# Designing a minibinder for a cyanobacterial DUF218 protein

The target is a DUF218 domain-containing protein from Cyanophyceae.

Target sequence: MTALSGLIGSGCMIFGLPCLPPIIASPSTREPQAILVLGGSPSREKFAAQFALQHPQLPIFVSSGSPEEYAKYVFDRAGVDRSRIHLDYRAVDTVSNFTIMVKELQKRNITDVYVITSDFHMPRALVIGKIVLGSRGIEMYPVTIPSSIKSESPTKSLRDGLRSVFWLVTGS

Starting 75-residue minibinder: MTEREKRRERRRKMYDAYFLYLKVEEAIEKGHHDLHHLLHHVEEYLYKEFGLHPDDLTEESFDKAIEEEEAEDDF

This is the structural model for those sequences.
Amino acid sequence: MTALSGLIGSGCMIFGLPCLPPIIASPSTREPQAILVLGGSPSREKFAAQFALQHPQLPIFVSSGSPEEYAKYVFDRAGVDRSRIHLDYRAVDTVSNFTIMVKELQKRNITDVYVITSDFHMPRALVIGKIVLGSRGIEMYPVTIPSSIKSESPTKSLRDGLRSVFWLVTGS
Amino acid sequence: MTEREKRRERRRKMYDAYFLYLKVEEAIEKGHHDLHHLLHHVEEYLYKEFGLHPDDLTEESFDKAIEEEEAEDDF
């Protein structure tokens, strides 16, 4: 007889009844389960460290941020437990920040994530993140840091939106 | 190396020099006054290679310099 393990379902309802293998259920709504920091400024990591103190159970992923020694220094001096910190240096642009990290988030059954970046960059990050994370059922919660840098051209957002759709179609 | 890879390597050197600056400064504060000549060399390197003037060098000015370079790189 086919096992019920192939069905997506809630956890057990009643002791002793047949239980479906649970998929870790998302919190019922709107509670982010991780912090994703987009590399490009040490200010983002410094803000993320303070933000992480306000969210003490959340893992922190930094995608192509400052070098490992400097990132560790920033989080250590803020008092953030190093076990929460996941540094990744594979991404080479904003699209790959998301296409790489979506896989890490999926491995942990994360469906809701804070995304930290600077105000000048957030519009492009939103386009890419909505496509890449959204395609995998992950809701993005933008957390914007003020900067003195002029907002990026909308054409970069269009370009990277198209690159994100290409990734969806090809897996590349 | 591509131009993108060269710029990434430049930024890594900038971080390494700034981190060394912080560590040398900390060591001098702890009584290792014989390191003042090293501090001067690191300051000179930061200025000559990256335009980070020692009179204006703060954590905030360093962060801003990195962010400006990253933004120009279209990361």
């Amino acid at each position: 007889m086919t096992a019920l393990s192939g069905l997506i379902g809630s956890g057990c309802m009643i002791f002793g009844l047949p239980c479906l293998p649970p998929i870790i259920a998302s919190p019922s709504t709107r509670e982010p389960q991780a912090i994703l920091v987009l590399g490009g400024s040490p200010s983002r990591e410094k803000f993320a460290a303070q933000f992480a103190l306000q969210h003490p159970q959340l893992p922190i992923f930094v995608s192509s941020g400052s070098p490992e020694e400097y990132a560790k220094y920033v989080f250590d001096r803020a008092g953030v437990d190093r076990s929460r910190i996941h540094l990744d240096y594979r991404a080479v642009d904003t699209v790959s920040n998301f296409t790489i990290m979506v896989k890490e988030l999926q491995k942990r059954n994360i469906t809701d994530v804070y995304v930290i970046t600077s105000d000048f960059h957030m519009p492009r990050a939103l386009v890419i993140g909505k496509i890449v994370l959204g395609s995998r059922g992950i809701e993005m919660y933008p957390v914007t840091i003020p900067s003195s840098i002029k907002s990026e051209s909308p054409t970069k957002s269009l370009r990277d939106g198209l690159r994100s759709v290409f990734w969806l179609v090809t897996g590349s | 190396m591509t131009e993108r890879e060269k710029r990434r390597e430049r930024r890594r050197k900038m971080y390494d020099a700034y981190f060394l600056y912080l560590k040398v400064e900390e060591a001098i504060e702890k009584g290792h006054h014989d390191l003042h000549h090293l501090l001067h060399h690191v300051e000179e390197y930061l200025y000559k290679e990256f335009g980070l003037h020692p009179d204006d060098l703060t954590e905030e000015s360093f962060d801003k310099a990195i962010e400006e370079e990253e933004a120009e790189d279209d990361f």

All structures and binding outcomes here are computational predictions, and none has been measured.

## Helices 1 and 3 along the target's loops

The first mutant combines Arg4→Ile and Tyr15→Phe in the binder's helix 1. Arg4 hydrogen-bonds to the backbone of target Val92, while Tyr15 rests against target Pro42, Ser66, Pro67 and Tyr70. Predicted binding is essentially unchanged, so the starting design stays. Ile4 loses touch with the target, but Phe15 keeps the tyrosine's partners, suggesting that the ring matters more than its hydroxyl.

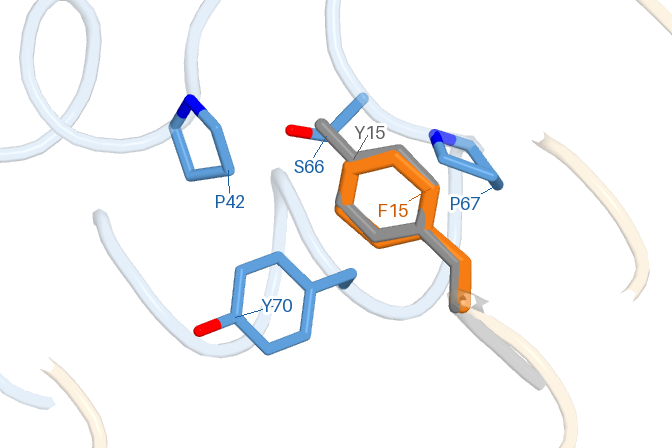
Tyr15→Phe beside target Pro42, Ser66, Pro67 and Tyr70, with the old side chain in gray, the new one in orange and target residues in blue. These views use one predicted model apiece and draw its polar contacts as dashes; the text goes by what most predictions agree on, which may be fewer bonds.

In helix 3, Glu67→Tyr replaces an acid that touches target Ser41, Phe120 and Ile149 and hydrogen-bonds to Ser118. The substitution is predicted to weaken binding and is dropped. Of those partners, the tyrosine keeps only Phe120, and the binder's Asp63 loses its salt bridge to target Lys46. A bulky ring probably fits this partly polar site less well than a carboxylate.

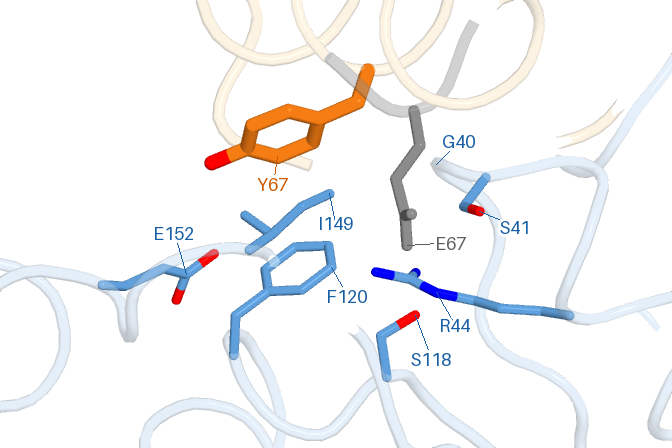
Glu67→Tyr with target Ser41, Ser118, Phe120 and Ile149.

Next, Tyr15→Gln and Glu67→Ser change both the ring beside target Pro67 and the acid bonded to target Ser118. This mutant is far inferior by the score. The binder shifts on the target: Gln15 retains Pro67 and bonds to the Gly40 backbone, while Ser67 touches Phe120 and Ile149 but forms no bond to Ser118. Losing the ring's broad surface, the acid or both could be responsible, and neither substitution is kept.

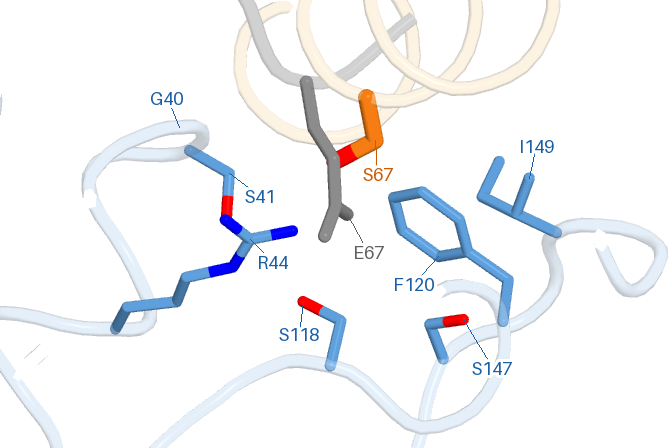
Glu67→Ser with target Ser41, Ser118, Phe120 and Ile149.

Glu70→Tyr alters a helix 3 residue that lies against target Gly40. It is predicted to strengthen binding, and this mutant becomes the best design so far. The tyrosine keeps the Gly40 contact and adds hydrogen bonds to the backbone of target Ser64 and Gly65. Glycines leave the backbone exposed, which likely suits a flat ring tipped with a hydroxyl. The binder's Tyr15 also gains a hydrogen bond to target Ser66.

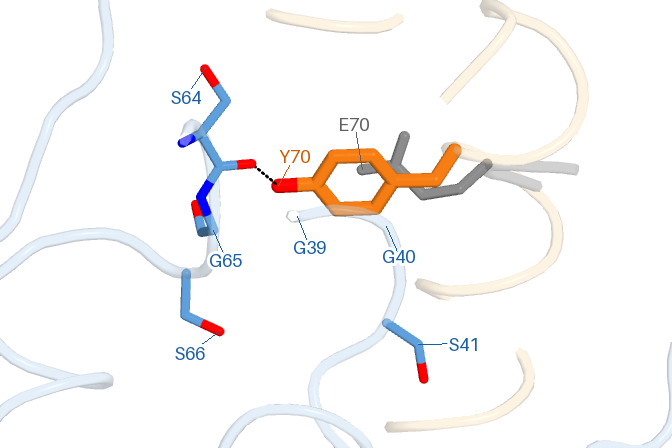
Glu70→Tyr with target Gly40, Ser64 and Gly65.

## Around the target's Tyr73 and Lys46

Back in helix 1, Leu22→Tyr and Lys23→Glu replace a leucine that leans on target Tyr73 and a lysine that forms a salt bridge with target Glu69. The pair is inferior by the score and is discarded. Neither new residue holds a lasting contact with the target. The larger ring may fit poorly, and the new acid may be repelled by Glu69, but the two effects cannot be separated.

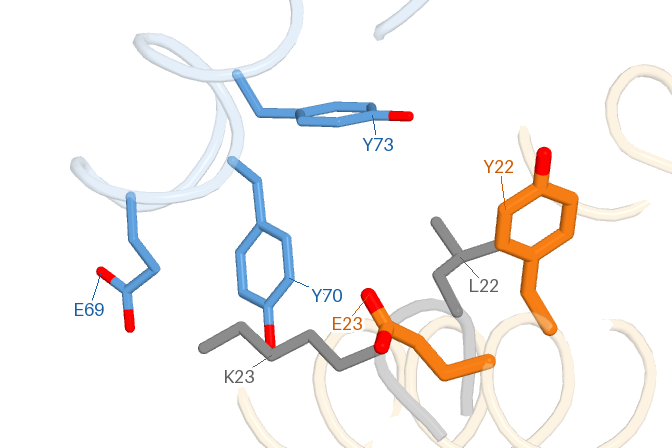
Leu22→Tyr and Lys23→Glu near target Glu69, Tyr70 and Tyr73.

Glu59→Asp shortens a helix 3 acid that lies against target Lys46 and forms salt bridges with it and Arg77. The score is about the same, and the best design so far keeps its glutamate. Aspartate still pairs with both basic residues, so the extra length appears unnecessary.

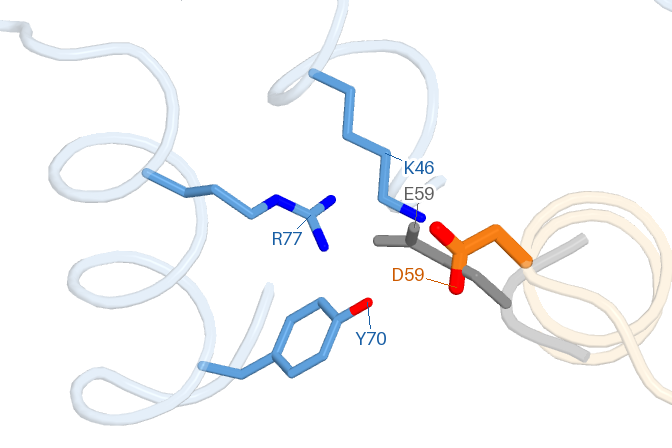
Glu59→Asp with target Lys46, Tyr70 and Arg77.

Leu22→Pro changes the leucine beside target Tyr73, this time alone. Binding is predicted to weaken, so the leucine stays. Proline no longer reaches Tyr73, and the binder's Asp16 ends up close to the like charge of target Glu69. Proline also lacks the backbone hydrogen that a helix relies on, so distortion may add to the cost of the lost contact.

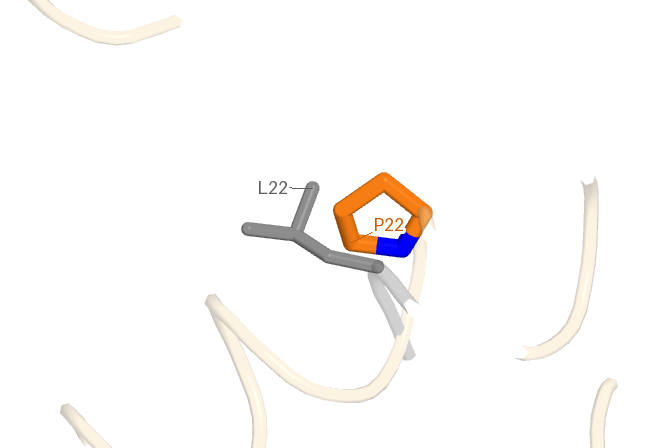
Leu22→Pro, with the old binder laid onto the new pose and no target residue close enough to draw.

With Glu59→Ala, the binder gives up the acid that pairs with target Lys46 and Arg77. Predicted binding holds about level, and the substitution is not adopted. Alanine only grazes Lys46 and cannot form either salt bridge. Those bridges apparently contribute little, perhaps because water competes well for the charges. A contact visible in a model is not always one the design depends on.

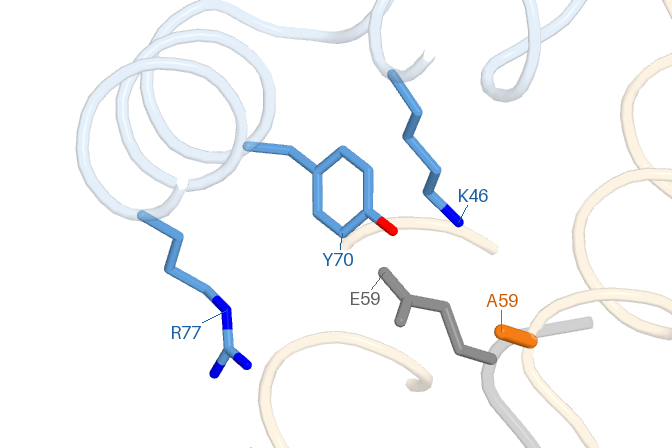
Glu59→Ala with target Lys46, Tyr70 and Arg77.

Leu22→Phe swaps the leucine against target Tyr73 for an aromatic hydrophobe. By the score, the mutant is inferior, and it is set aside. Phenylalanine still touches Tyr73, so the contacts offer little explanation. The binder's Tyr18 does let go of target Tyr70, but that also happens in both harmless position 59 mutants. Taken with the tyrosine and proline results, this suggests that leucine's particular size and shape suit the site.

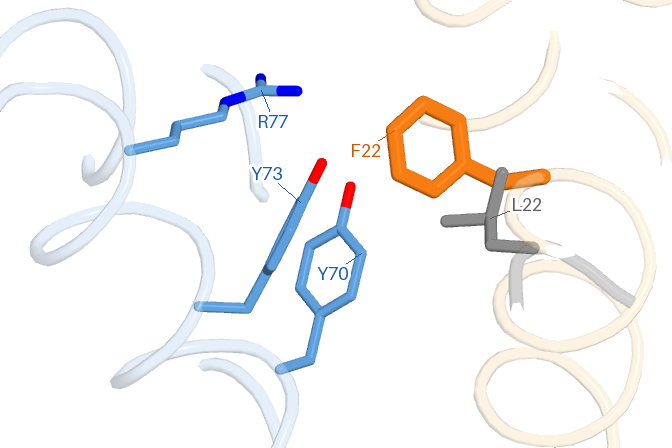
Leu22→Phe with target Tyr70, Tyr73 and Arg77.

## The two ends of the binder and the middle of helix 3

Arg8→Pro and Arg12→Glu both fall early in helix 1, where Arg8 hydrogen-bonds to the backbone of target Tyr89 and Arg12 lies against target Pro67. Together they are predicted to weaken binding sharply, and both are rejected. Neither replacement maintains contact with the target. A proline within the helix and a charge reversal are each plausible causes, and this mutant cannot tell them apart.

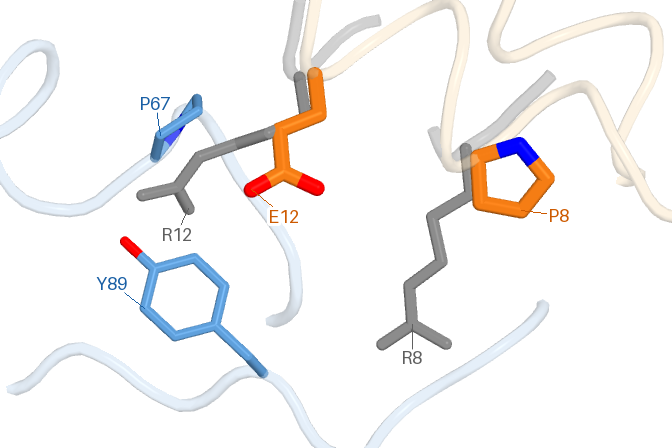
Arg8→Pro and Arg12→Glu with target Pro67 and Tyr89.

The next mutant pairs Phe62→His with Asp74→Glu. Phe62, in helix 3, has no persistent target contact. Asp74, in the binder's tail, forms salt bridges with target Lys156 and Arg159, and its backbone bonds to Thr94 and Arg124. The result is inferior by the score and is not carried forward. Glu74 keeps the backbone bonds and Arg159 but loses Lys156, while His62 only brushes target Tyr70. Either the longer acid or the more polar ring could account for the decline.

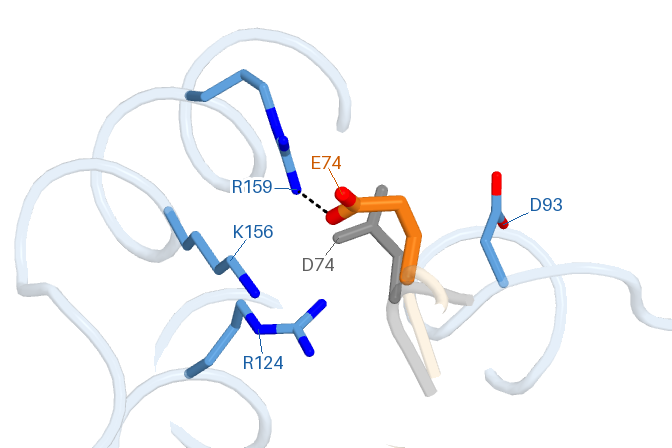
Asp74→Glu with target Asp93, Arg124, Lys156 and Arg159.

Asp63→Trp replaces a helix 3 residue that touches target Pro42 and forms a salt bridge with Lys46. The prediction is for weaker binding, so the aspartate remains. Tryptophan spreads over target Pro42, Ser43 and Lys46 and hydrogen-bonds to target Tyr70, yet it cannot pair with the lysine's charge. The added surface apparently does not make up for losing a compact acid, unlike the painless loss of charge at position 59.

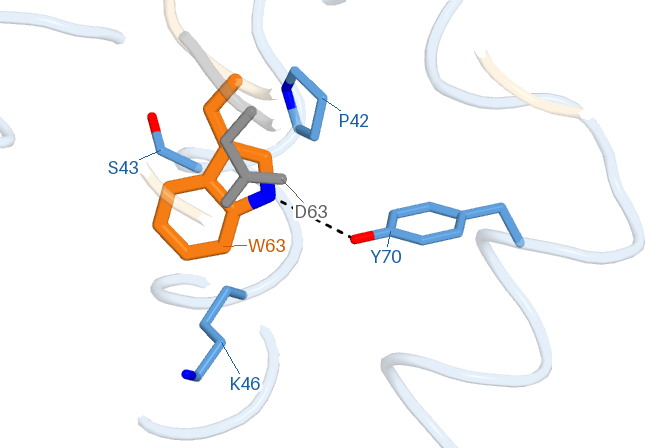
Asp63→Trp with target Pro42, Ser43, Lys46 and Tyr70.

Phe62→Ile changes, on its own, the helix 3 ring that makes no regular contact with the target. This mutant is far inferior by the score and is dropped. Isoleucine does not engage the target either, so direct contacts cannot explain the result. Elsewhere, binder Tyr15 loses its bond to target Ser66, and binder Glu59 lies less closely against target Lys46. Phe62 may help hold the binder's helices in position, a job that isoleucine, and possibly histidine, would do less well.

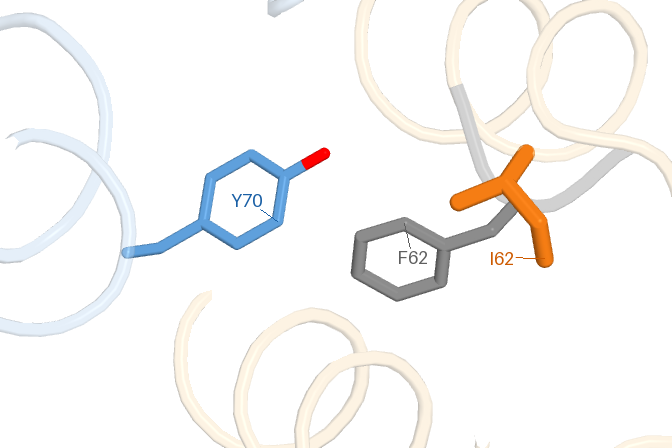
Phe62→Ile near target Tyr70.

## The rim of the interface and the target's helical face

Glu9→Arg in helix 1 and Tyr47→Asp in helix 2 change residues that stay clear of the target. The score hardly moves, and neither is retained. The new side chains also make no lasting target contacts, which probably explains why such large changes in chemistry are tolerated.

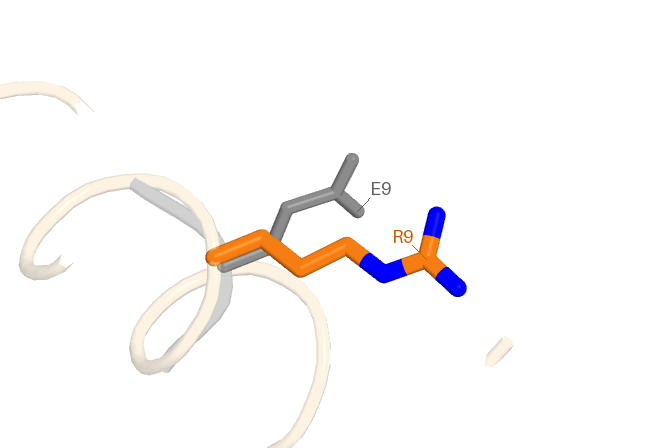
Glu9→Arg, with no target residue close enough to draw.

Arg4→Met comes together with Glu67→Lys. In the best design so far, Arg4 bonds to the backbone of target Val92, and Glu67 touches target Ser41 and Ile149. This combination is predicted to weaken binding and is discarded. Met4 rests against Val92, and Lys67 touches Ser41, Phe120 and Ile149, but the binder's Asp63 loses its salt bridge to target Lys46, as it did with Tyr67. The lysine is the likelier cause, since every mutant lacking Glu67 has fared worse, though it is not tested alone.

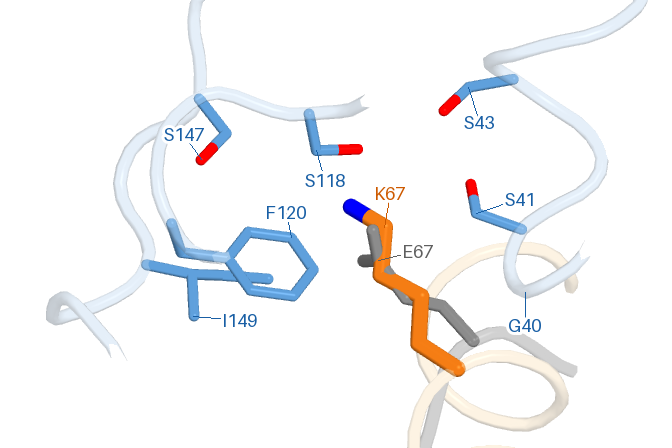
Glu67→Lys with target Ser41, Ser118, Phe120 and Ile149.

Lys64→Glu reverses the charge of a helix 3 residue that only skims target Ser148. Predicted binding is much the same, leaving the best design so far in place. The glutamate meets Ser148 just as lightly, so charge seems to matter little at this edge.

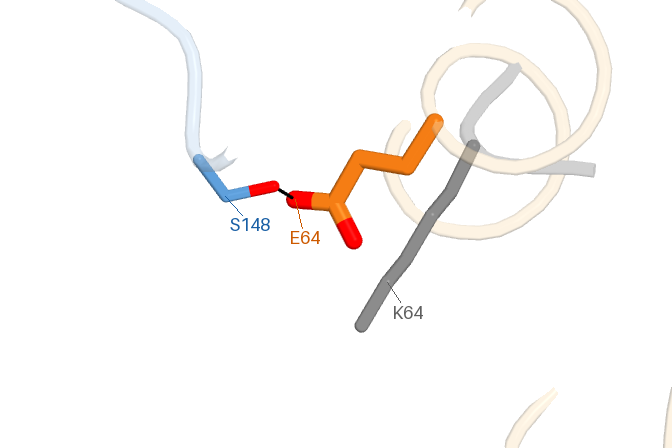
Lys64→Glu beside target Ser148.

Phe19→Leu is combined with Glu59→Asp. In helix 1, Phe19 sits against target Glu69, Tyr70 and Tyr73, while Glu59 pairs with target Lys46 and Arg77. This mutant is superior by the score, and both substitutions are kept. Leu19 retains the ring's partners, and Asp59 keeps the bridge to Lys46 only. Binder Glu26 now hydrogen-bonds to target Tyr73, binder Phe62 reaches target Tyr70, and binder Asp74 forms a salt bridge with target Arg124. Since Glu59→Asp alone was neutral, the leucine probably drives the gain, perhaps because its smaller size lets the surfaces settle together.

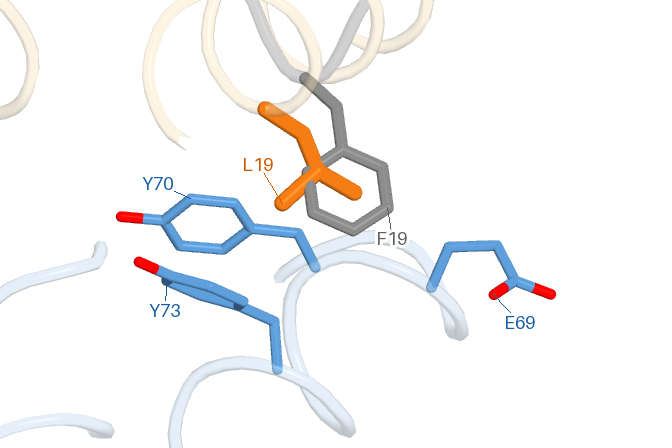
Phe19→Leu with target Glu69, Tyr70 and Tyr73.

## What this target wants from a binder

The best design overall carries Phe19→Leu, Glu59→Asp and Glu70→Tyr. It is predicted to bind more strongly than the starting design, and its interface is modelled with confidence.

Final sequence: MTEREKRRERRRKMYDAYLLYLKVEEAIEKGHHDLHHLLHHVEEYLYKEFGLHPDDLTDESFDKAIEEEYAEDDF

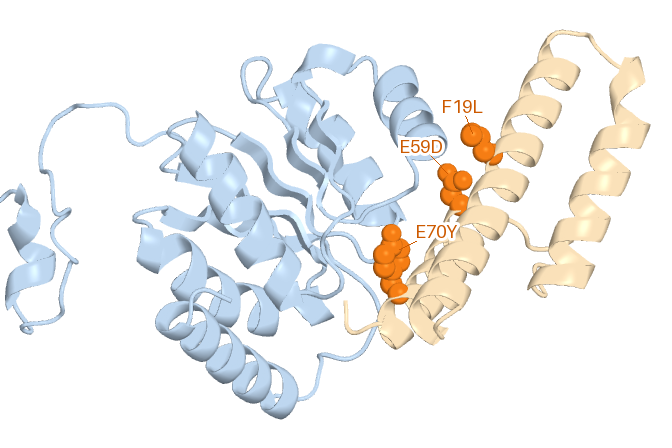
The final complex, with the target in pale blue, the binder in pale orange and the side chains that differ from the start as orange spheres.

In helix 1, the predictions favor an aromatic ring at binder position 15, against target Pro42, Pro67 and Tyr70, and leucines at 19 and 22, against target Tyr73. Arg8 and Arg12 are worth keeping, although they are only tested together.

In helix 3, they favor tyrosine at 70, where it can hydrogen-bond to the backbone of target Ser64 and Gly65. They also favor phenylalanine at 62, aspartate at 63 for target Lys46, and glutamate at 67 beside target Ser41. In the tail, Asp74 faces target Arg124, Arg159 and Arg163 in the final model, while Phe75, never varied, lies against target Ser64, Ala91, Val92 and Asp93.

Binder positions 9, 47, 59 and 64 look tolerant, and position 4 probably is too. The predictions argue against prolines in helix 1, rings at 22, bulky replacements for the acids at 63 and 67, and treating Phe62 as expendable because it shows little contact with the target.